# Shaping a minibinder for a Pseudovibrio DUF2147 protein

The target is a DUF2147 domain-containing protein from Pseudovibrio.

Target sequence: MTRPGIIFYFFLFMAPVAAPAHSSDLHGLWQTAKGAIINISQCGTAMCARLQSFRPPDGQRQQDVLDLRNHDTAKRTRKVLGLRVLWNIKAAGENKWQAEGYDPRRGYEVRIDLHLLPNGLLRMTGCKKVVLNFCENVNWQRR

Starting binder: SSLTVSADSPEDEKYYRLIEMVYNGESAKAIKKARKNMSKEEAKKFLELLREYEELIADAEEEEQ

Co-folded model of the target and the binder:
């Protein structure tokens, strides 16, 4: 007396989980909200960020744009293209760093807190205190 | 991007209130109030603060264009 065989086919499709980029690795290309491209790489013993490309003002080529808003008048003749916009990037916790930063549109340097978010955005917070605190928050998107 | 303005202490709140007046289009009243109700040193600090605030606002307006 033979028992009928029952074959159960359990086909579990596990959708591939797209792993986020390595959370502690800032190296590579990032895009700002205005479409500028920033390259983060090793600069000696620390990481830094350089402005690799940006959309220049109408009627100008990006290689011709000068750092005219710099509060230090001696630096106003330097080119914006290739400028170091973050430097001395140091770990400050899991997926967090501190750095010095410079935005040519502001013209001054500030301390920056960086946080690599779970969604892959790089959150940056820079504050300047002049009696009151003025803090700016921006996100960069990996390219 | 976003810009936030905050005071760290009750002593700084008077500057925060003056910047609120500037934000609300009352810059002349804010300057007059600072000159009337503050020491010379405090009014100078407010004018420096106002200059910094106006630069930040001007930069934000350029980013929108």
């Amino acid at each position: 007396m033979t028992r009928p065989g029952i074959i159960f086919y359990f086909f579990l499709f596990m959708a591939p989980v797209a792993a986020p980029a390595h959370s502690s690795d800032l190296h590579g290309l990032w895009q700002t909200a205005k479409g500028a491209i920033i390259n983060i790489s090793q600069c000696g013993t620390a990481m830094c960020a350089r402005l690799q490309s940006f959309r220049p003002p109408d009627g100008q080529r990006q290689q011709d744009v000068l750092d005219l808003r710099n509060h230090d008048t001696a630096k106003r003749t330097r080119k914006v293209l290739g400028l170091r916009v973050l430097w001395n990037i140091k770990a400050a916790g899991e997926n967090k760093w501190q750095a010095e930063g410079y935005d040519p549109r502001r013209g001054y340097e500030v301390r920056i807190d960086l946080h690599l978010l779970p969604n892959g955005l790089l959150r940056m917070t820079g504050c300047k205190k002049v009696v009151l605190n003025f803090c700016e928050n921006v996100n960069w998107q990996r390219r | 991007s976003s810009l936030t303005v905050s005071a760290d202490s009750p002593e700084d709140e008077k500057y925060y209130r003056l910047i609120e007046m500037v934000y609300n289009g009352e810059s002349a009243k804010a300057i007059k109030k600072a000159r009337k109700n503050m020491s010379k040193e405090e009014a100078k600090k407010f004018l420096e603060l106002l200059r910094e605030y106006e630069e930040l606002i001007a930069d934000a307006e350029e980013e929108e264009q």

All structures and binding outcomes here are computed predictions, untested by experiment.

## The binder's first strand and nearby residues

Problem: What happens when the binder takes Ser6 to His in its first strand and Asp8 to Leu in the following loop?

Solution: Predicted binding is far weaker, and the starting design stays. Ser6 pairs backbone to backbone with target Asn133, while Asp8 hydrogen-bonds to that residue and forms a salt bridge with target Lys129. The candidate cannot be placed reliably. Leucine can replace neither polar contact of Asp8, a plausible cause, though either mutation could contribute.

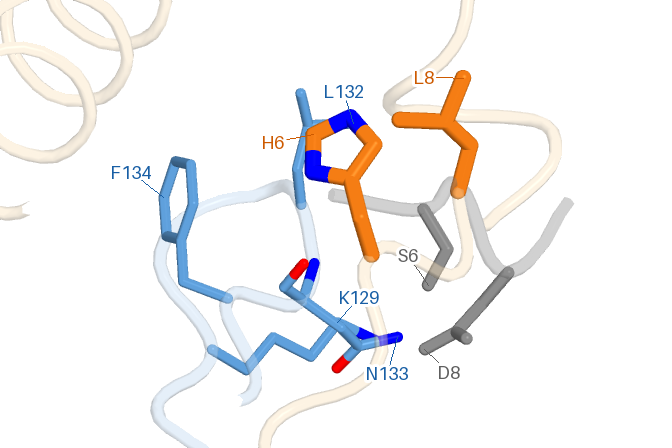
Ser6 to His and Asp8 to Leu, overlaid on the earlier pose, with old side chains gray, new ones orange and target Lys129, Leu132, Asn133 and Phe134 blue. Here and below, any dashes link polar atoms that lie close in one sampled model; some don't hold up in repeat predictions, and the text doesn't count them.

Problem: How does Ser6 to Glu fare with Asp12 to Tyr, in the binder's first helix?

Solution: This pair is also predicted to weaken binding greatly and is dropped. Asp12 only grazes target Val131 and Leu132, and the candidate has no dependable bound arrangement, so contacts leave the loss unexplained.

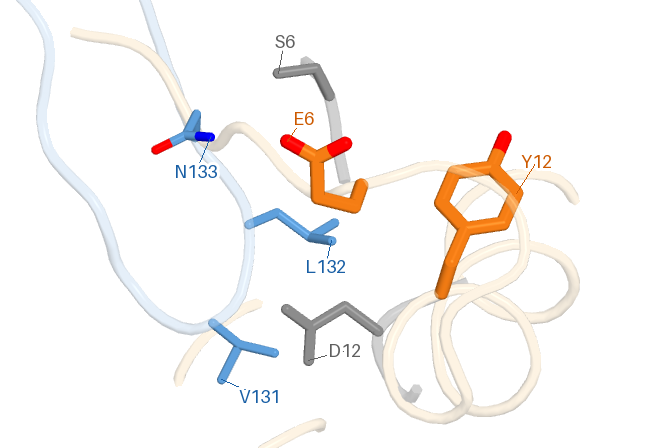
Asp12 to Tyr and Ser6 to Glu on the earlier pose, beside target Val131, Leu132 and Asn133.

## Around the target's hydrophobic patch

Problem: What do Leu49 to Val and Ala60 to Leu do in the binder's third helix?

Solution: The candidate is predicted to bind far more tightly and becomes the best design so far. Leu49 rests against target Leu132 and Phe134, and Val49 keeps both while adding Val131. Leu60 brushes target Glu136, where alanine had no lasting contact, and binder Leu3 now meets target Phe134. The smaller valine may let these nonpolar surfaces fit more closely, although its effect is not isolated.

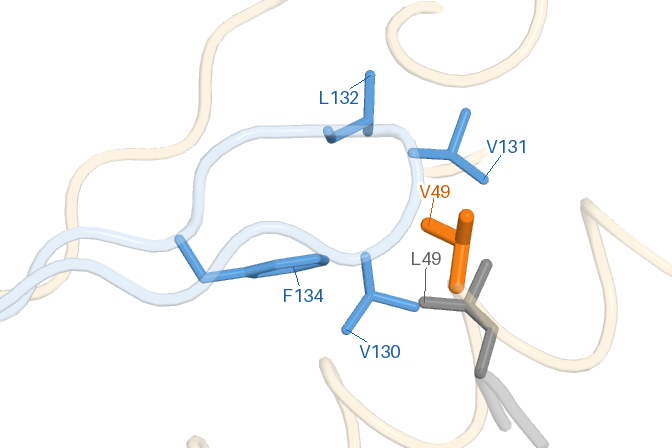
Leu49 to Val among target Val130, Val131, Leu132 and Phe134.

Problem: With those two carried forward, what follows from Leu3 to Phe in the strand and Gln65 to Glu at the binder's tail?

Solution: Binding is predicted to weaken, so neither is kept. Phe3 gives up leucine's packing against target Phe134 and only skims Cys135 and Glu136. Position 65 stays marginally in touch with target Lys34, making a poorly fitting ring at position 3 the likelier cause.

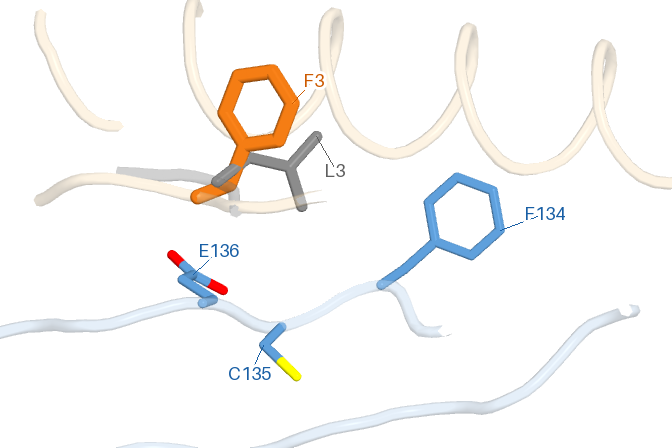
Leu3 to Phe near target Phe134, Cys135 and Glu136.

Problem: What about Thr4 to Trp in the strand, with Asp8 to His in the loop?

Solution: Predicted affinity falls sharply, and the pair is discarded. Thr4 shares a backbone hydrogen bond with target Cys135, and Asp8 engages target Lys129 and Asn133. No convincing complex emerges for the candidate. Tryptophan might crowd the paired strands, while histidine lacks the negative charge that suits lysine.

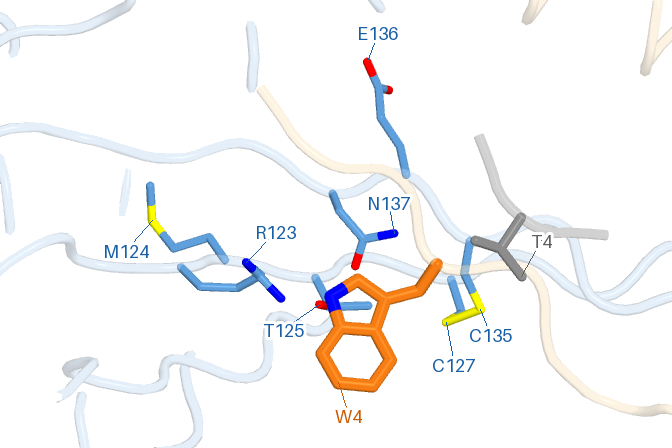
Thr4 to Trp on the earlier pose, with target residues including Thr125, Cys127, Cys135 and Asn137.

Problem: How does the third helix respond to Lys45 to Gly and Glu62 to Asp?

Solution: Predicted binding is about the same, and the best design so far stands. Glycine loses most of lysine's packing against target Val131. Asp62 gives up a salt bridge to target Arg69 and just reaches Lys34. New contacts from binder Val49 to target Val130 and binder Leu56 to target Arg106 may compensate.

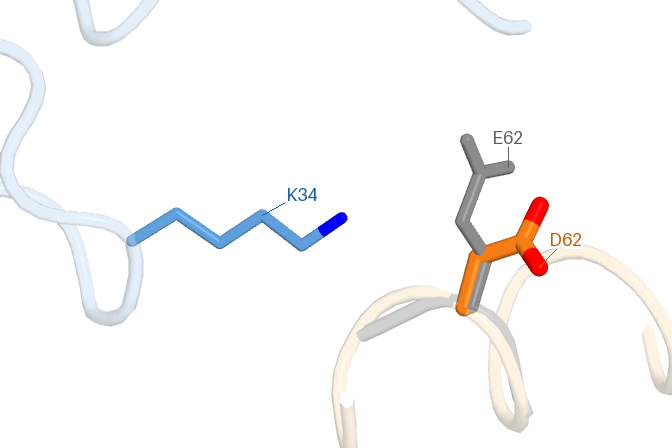
Glu62 to Asp near target Lys34, with the old binder overlaid on the new pose.

Problem: What is the effect of Val49 to Trp in that helix, with Gln65 to Ile at the tail?

Solution: The candidate is predicted to bind far more weakly and is set aside. Val49 nestles among target Val131, Leu132 and Phe134, whereas Gln65 hardly reaches the target. The new placement is too uncertain to interpret, but tryptophan is plausibly too large for valine's space.

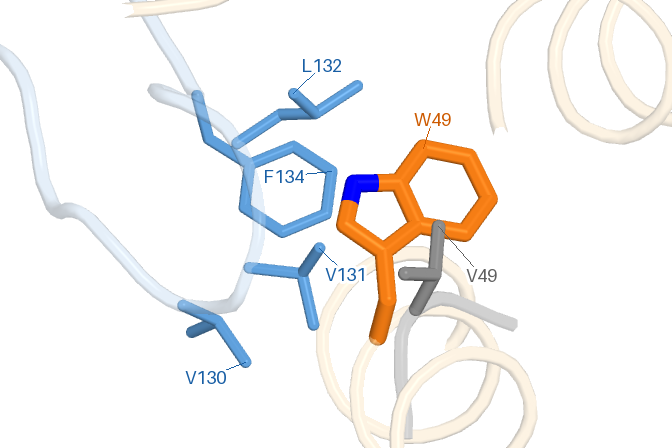
Val49 to Trp beside target Val130, Val131, Leu132 and Phe134.

Problem: What does Ser6 to Asn do alone in the strand?

Solution: Predicted affinity hardly moves, so serine stays. The backbone hydrogen bond to target Asn133 survives, though binder Asp8 loses its own bond to that residue. Strand pairing uses main-chain atoms, which may explain why this side chain is tolerated.

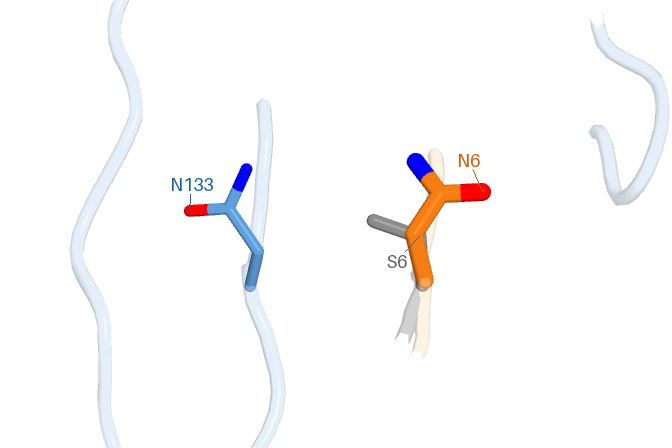
Ser6 to Asn beside target Asn133, with the old binder overlaid on the new pose.

Problem: How do Tyr15 to Met in the first helix and Leu60 to His in the third fare?

Solution: Together they are predicted to weaken binding and are not kept. Met15 still lies against target Val131 and Leu132, and position 60 still grazes target Glu136. However, binder Leu3 loses its packing with target Phe134, as does binder Glu63 with target Lys34. The cost may be indirect and cannot be assigned to one mutation.

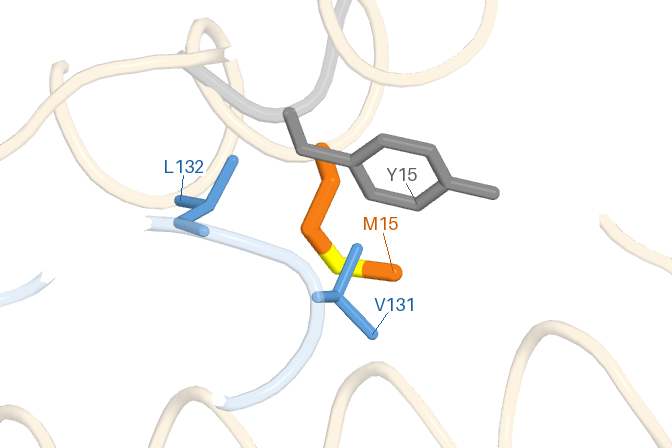
Tyr15 to Met against target Val131 and Leu132.

Problem: What comes of Tyr16 to Ile in the first helix and Glu52 to Leu in the third?

Solution: The pair is predicted to strengthen binding, and both are carried forward. Ile16 retains tyrosine's contact with target Leu132. Leu52 gives up glutamate's packing and salt bridge with target Lys128, keeps Val130 and Phe134, and adds Tyr108. These largely nonpolar neighbours probably suit leucine better. Ile16 may contribute too, as may a new hydrogen bond from binder Ser2 to target Asn137 and a salt bridge from binder Glu55 to target Arg69, although binder Glu63 loses its bridge to target Arg105.

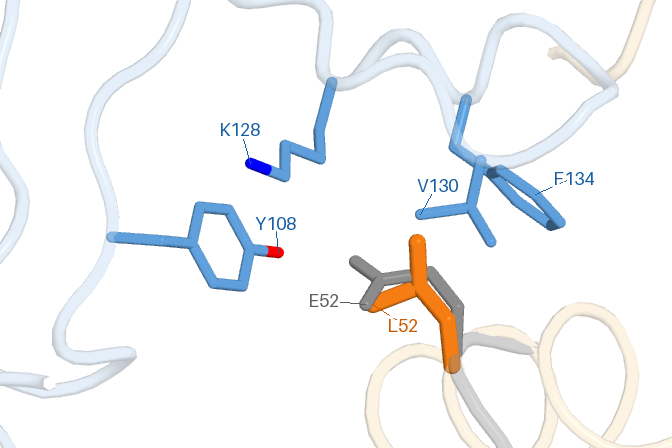
Glu52 to Leu among target Tyr108, Lys128, Val130 and Phe134, with the old binder overlaid on the new pose.

## The rim and the surroundings of target Phe134

Problem: What happens with Ala7 to Val in the binder's loop and Glu64 to Met at the end of its third helix?

Solution: Modelled binding is essentially unchanged, and neither is adopted. Valine turns a glancing contact with target Leu132 into fuller packing, apparently to little effect. Position 64 has no stable target partner either way.

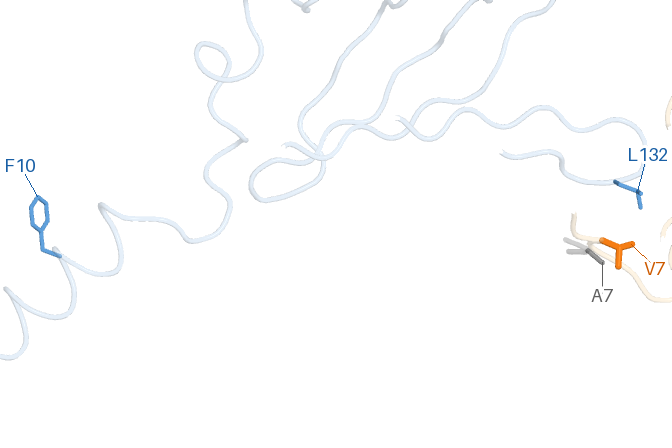
Ala7 to Val near target Phe10 and Leu132.

Problem: What about Ser1 to Tyr at the strand's tip, with Tyr53 to Met in the third helix?

Solution: This candidate is predicted to bind more weakly and is dropped. Tyr1 keeps serine's contact with target Val138 and adds packing and a hydrogen bond with Glu136, while Met53 still meets target Phe134. Yet the binder shifts, losing its Asp12 contact with target Val131 and its Glu55 bridge to target Arg69. That movement may outweigh the local gains.

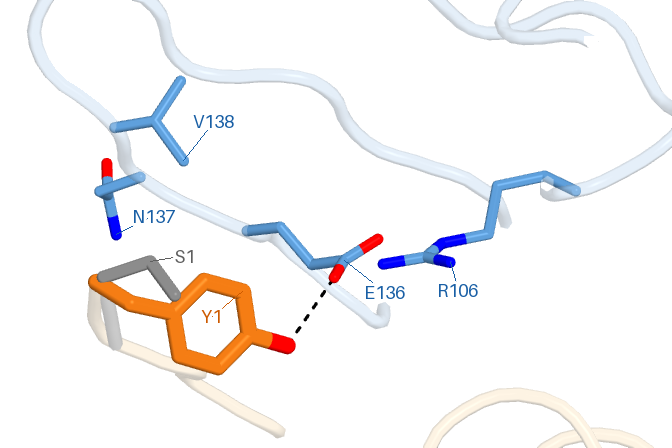
Ser1 to Tyr with target Arg106, Glu136, Asn137 and Val138.

Problem: What does Tyr53 to Gln do by itself?

Solution: It is predicted to weaken binding, so tyrosine remains. Glutamine scarcely touches target Phe134, and the binder moves, its Ser1 leaving target Val138. Binder Asp59 and Glu63 gain salt bridges to target arginines, but these apparently cannot replace a broad aromatic ring against Phe134.

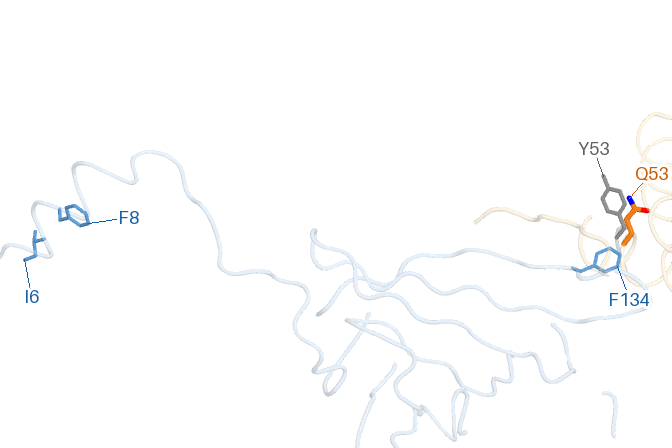
Tyr53 to Gln near target Ile6, Phe8 and Phe134.

Problem: How do Glu20 to Lys in the first helix and Leu60 to Val in the third affect the design?

Solution: Predicted binding holds level, and neither is retained. Both positions lack a steady partner beforehand. Lys20 now lies against target Phe8 and Val60 brushes target Pro4, but these contacts outside the main site seem to add little.

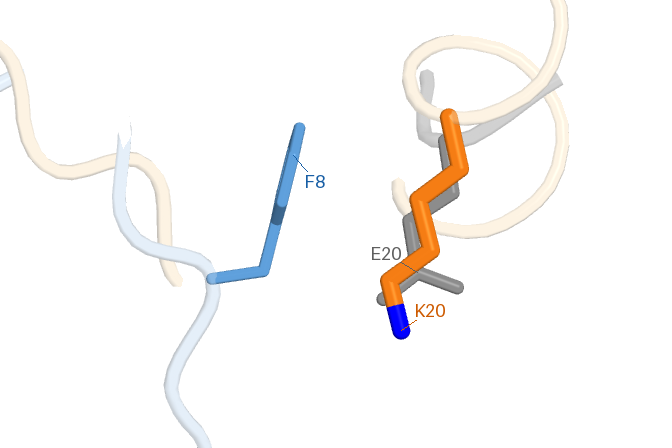
Glu20 to Lys beside target Phe8.

Problem: What follows from Ser6 to Lys in the strand and Ser9 to Thr in the loop?

Solution: No clear change in binding is predicted, so both serines stay. Lys6 preserves the backbone bond to target Asn133, and position 9 makes no lasting contact before or after. Position 6 again appears to work mainly through its backbone.

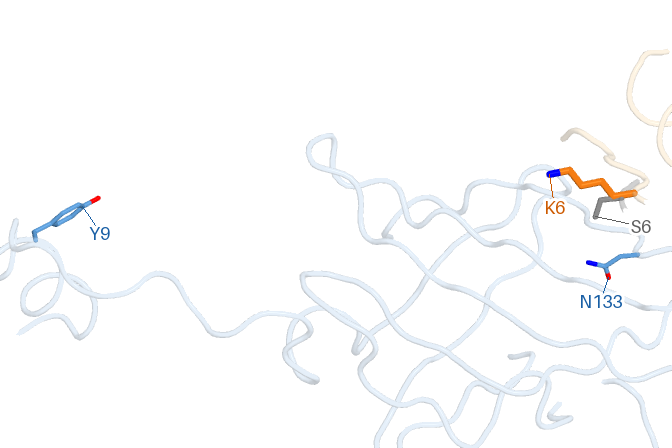
Ser6 to Lys near target Tyr9 and Asn133.

Problem: What results from Ile19 to Leu in the first helix and Tyr53 to Leu in the third?

Solution: Weaker binding is predicted, and the pair is left behind. Leu19 settles against target Leu132 and Phe134, where isoleucine only skimmed Leu132. Leu53 still contacts target Phe134, but binder Glu55 loses its bridge to target Arg69. As with methionine and glutamine, the missing ring at position 53 is a plausible cause.

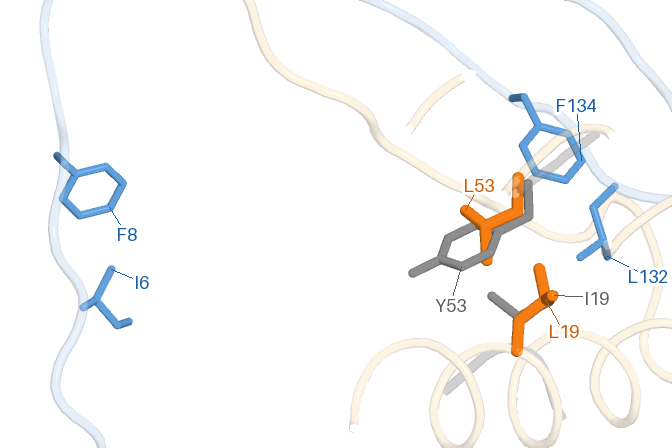
Ile19 to Leu and Tyr53 to Leu with target Ile6, Phe8, Leu132 and Phe134.

## The third helix opposite target Val130

Problem: What does Val49 to Phe do alone?

Solution: It is predicted to weaken binding greatly, so valine stays. Both side chains touch target Val130, Val131, Leu132 and Phe134. With phenylalanine, however, binder Asp12, Leu52 and Glu63 lose their packing against target Val131, Val130 and Lys34, respectively. The ring may wedge the surfaces apart, consistent with the leucine and tryptophan results here.

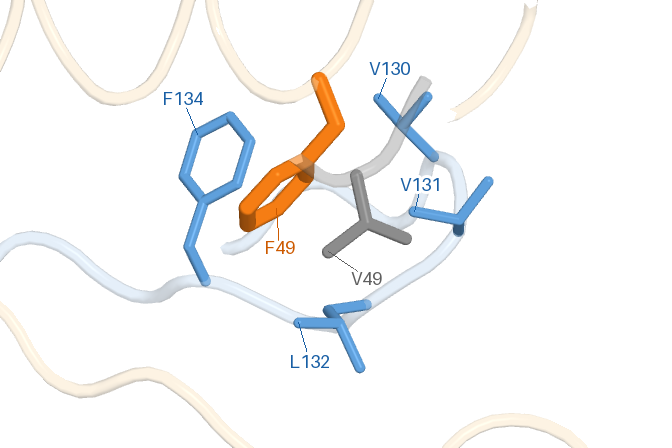
Val49 to Phe among target Val130, Val131, Leu132 and Phe134.

Problem: What does Leu52 to Phe do, one helical turn along?

Solution: The candidate is predicted to bind more tightly and is kept. Phe52 retains target Tyr108, Val130 and Phe134 and also reaches Lys128. Binder Glu48 takes over from Val49 against target Val130, and binder Asp59 gains a bridge to target Arg69. Binder Glu63 trades packing for a backbone hydrogen bond with target Lys34, while binder Asp12 loses target Val131. There seems to be room here for a ring spanning aromatic neighbours and lysine's hydrocarbon stem.

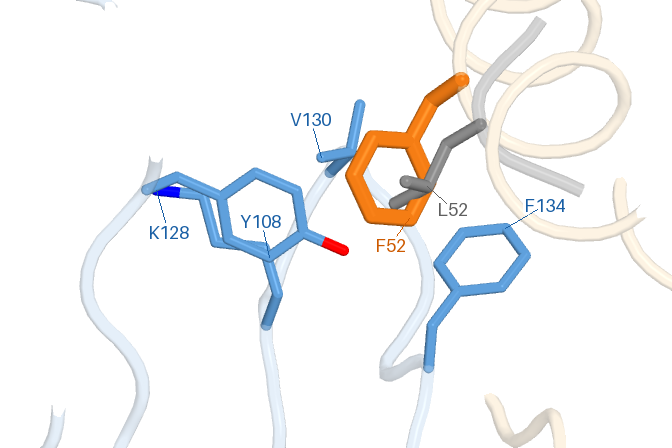
Leu52 to Phe among target Tyr108, Lys128, Val130 and Phe134.

## The whole interface

The best design overall carries Tyr16 to Ile, Leu49 to Val, Glu52 to Phe and Ala60 to Leu, and is predicted to bind far more tightly than the start.

Its sequence: SSLTVSADSPEDEKYIRLIEMVYNGESAKAIKKARKNMSKEEAKKFLEVLRFYEELIADLEEEEQ

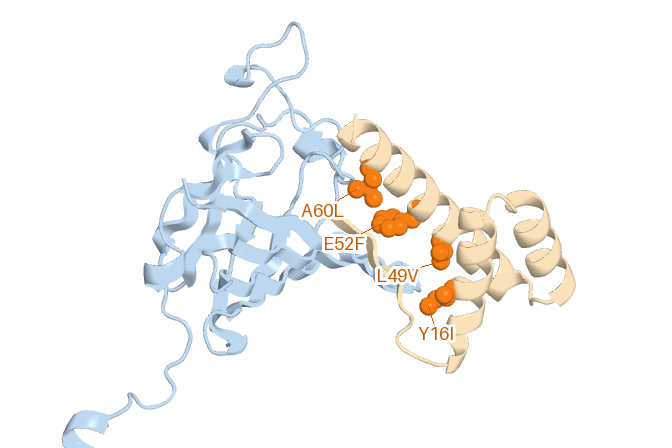
The final complex, with the target pale blue, the binder pale orange and side chains that differ from the start as orange spheres.

The predictions favor a binder that covers the target's Val130, Val131, Leu132 and Phe134 with side chains of well-matched size: a compact valine at 49, a hydrophobic residue at 52, preferably phenylalanine, and tyrosine at 53. Binder Leu3, Val5, Tyr15 and Ile16 complete this surface.

Around it, the favored design pairs the backbones of binder positions 2, 4 and 6 with target Asn137, Cys135 and Asn133. Acidic side chains meet the target's positive charges: binder Asp8 faces target Lys129, and binder Glu55, Asp59 and Glu63 face the group formed by target Arg69, Arg105 and Arg106.

The predictions disfavor large rings at 49 and removing the ring at 53. Less certainly, since the evidence comes from paired mutations, they also argue against replacing Asp8 or putting bulky aromatics at 3 and 4.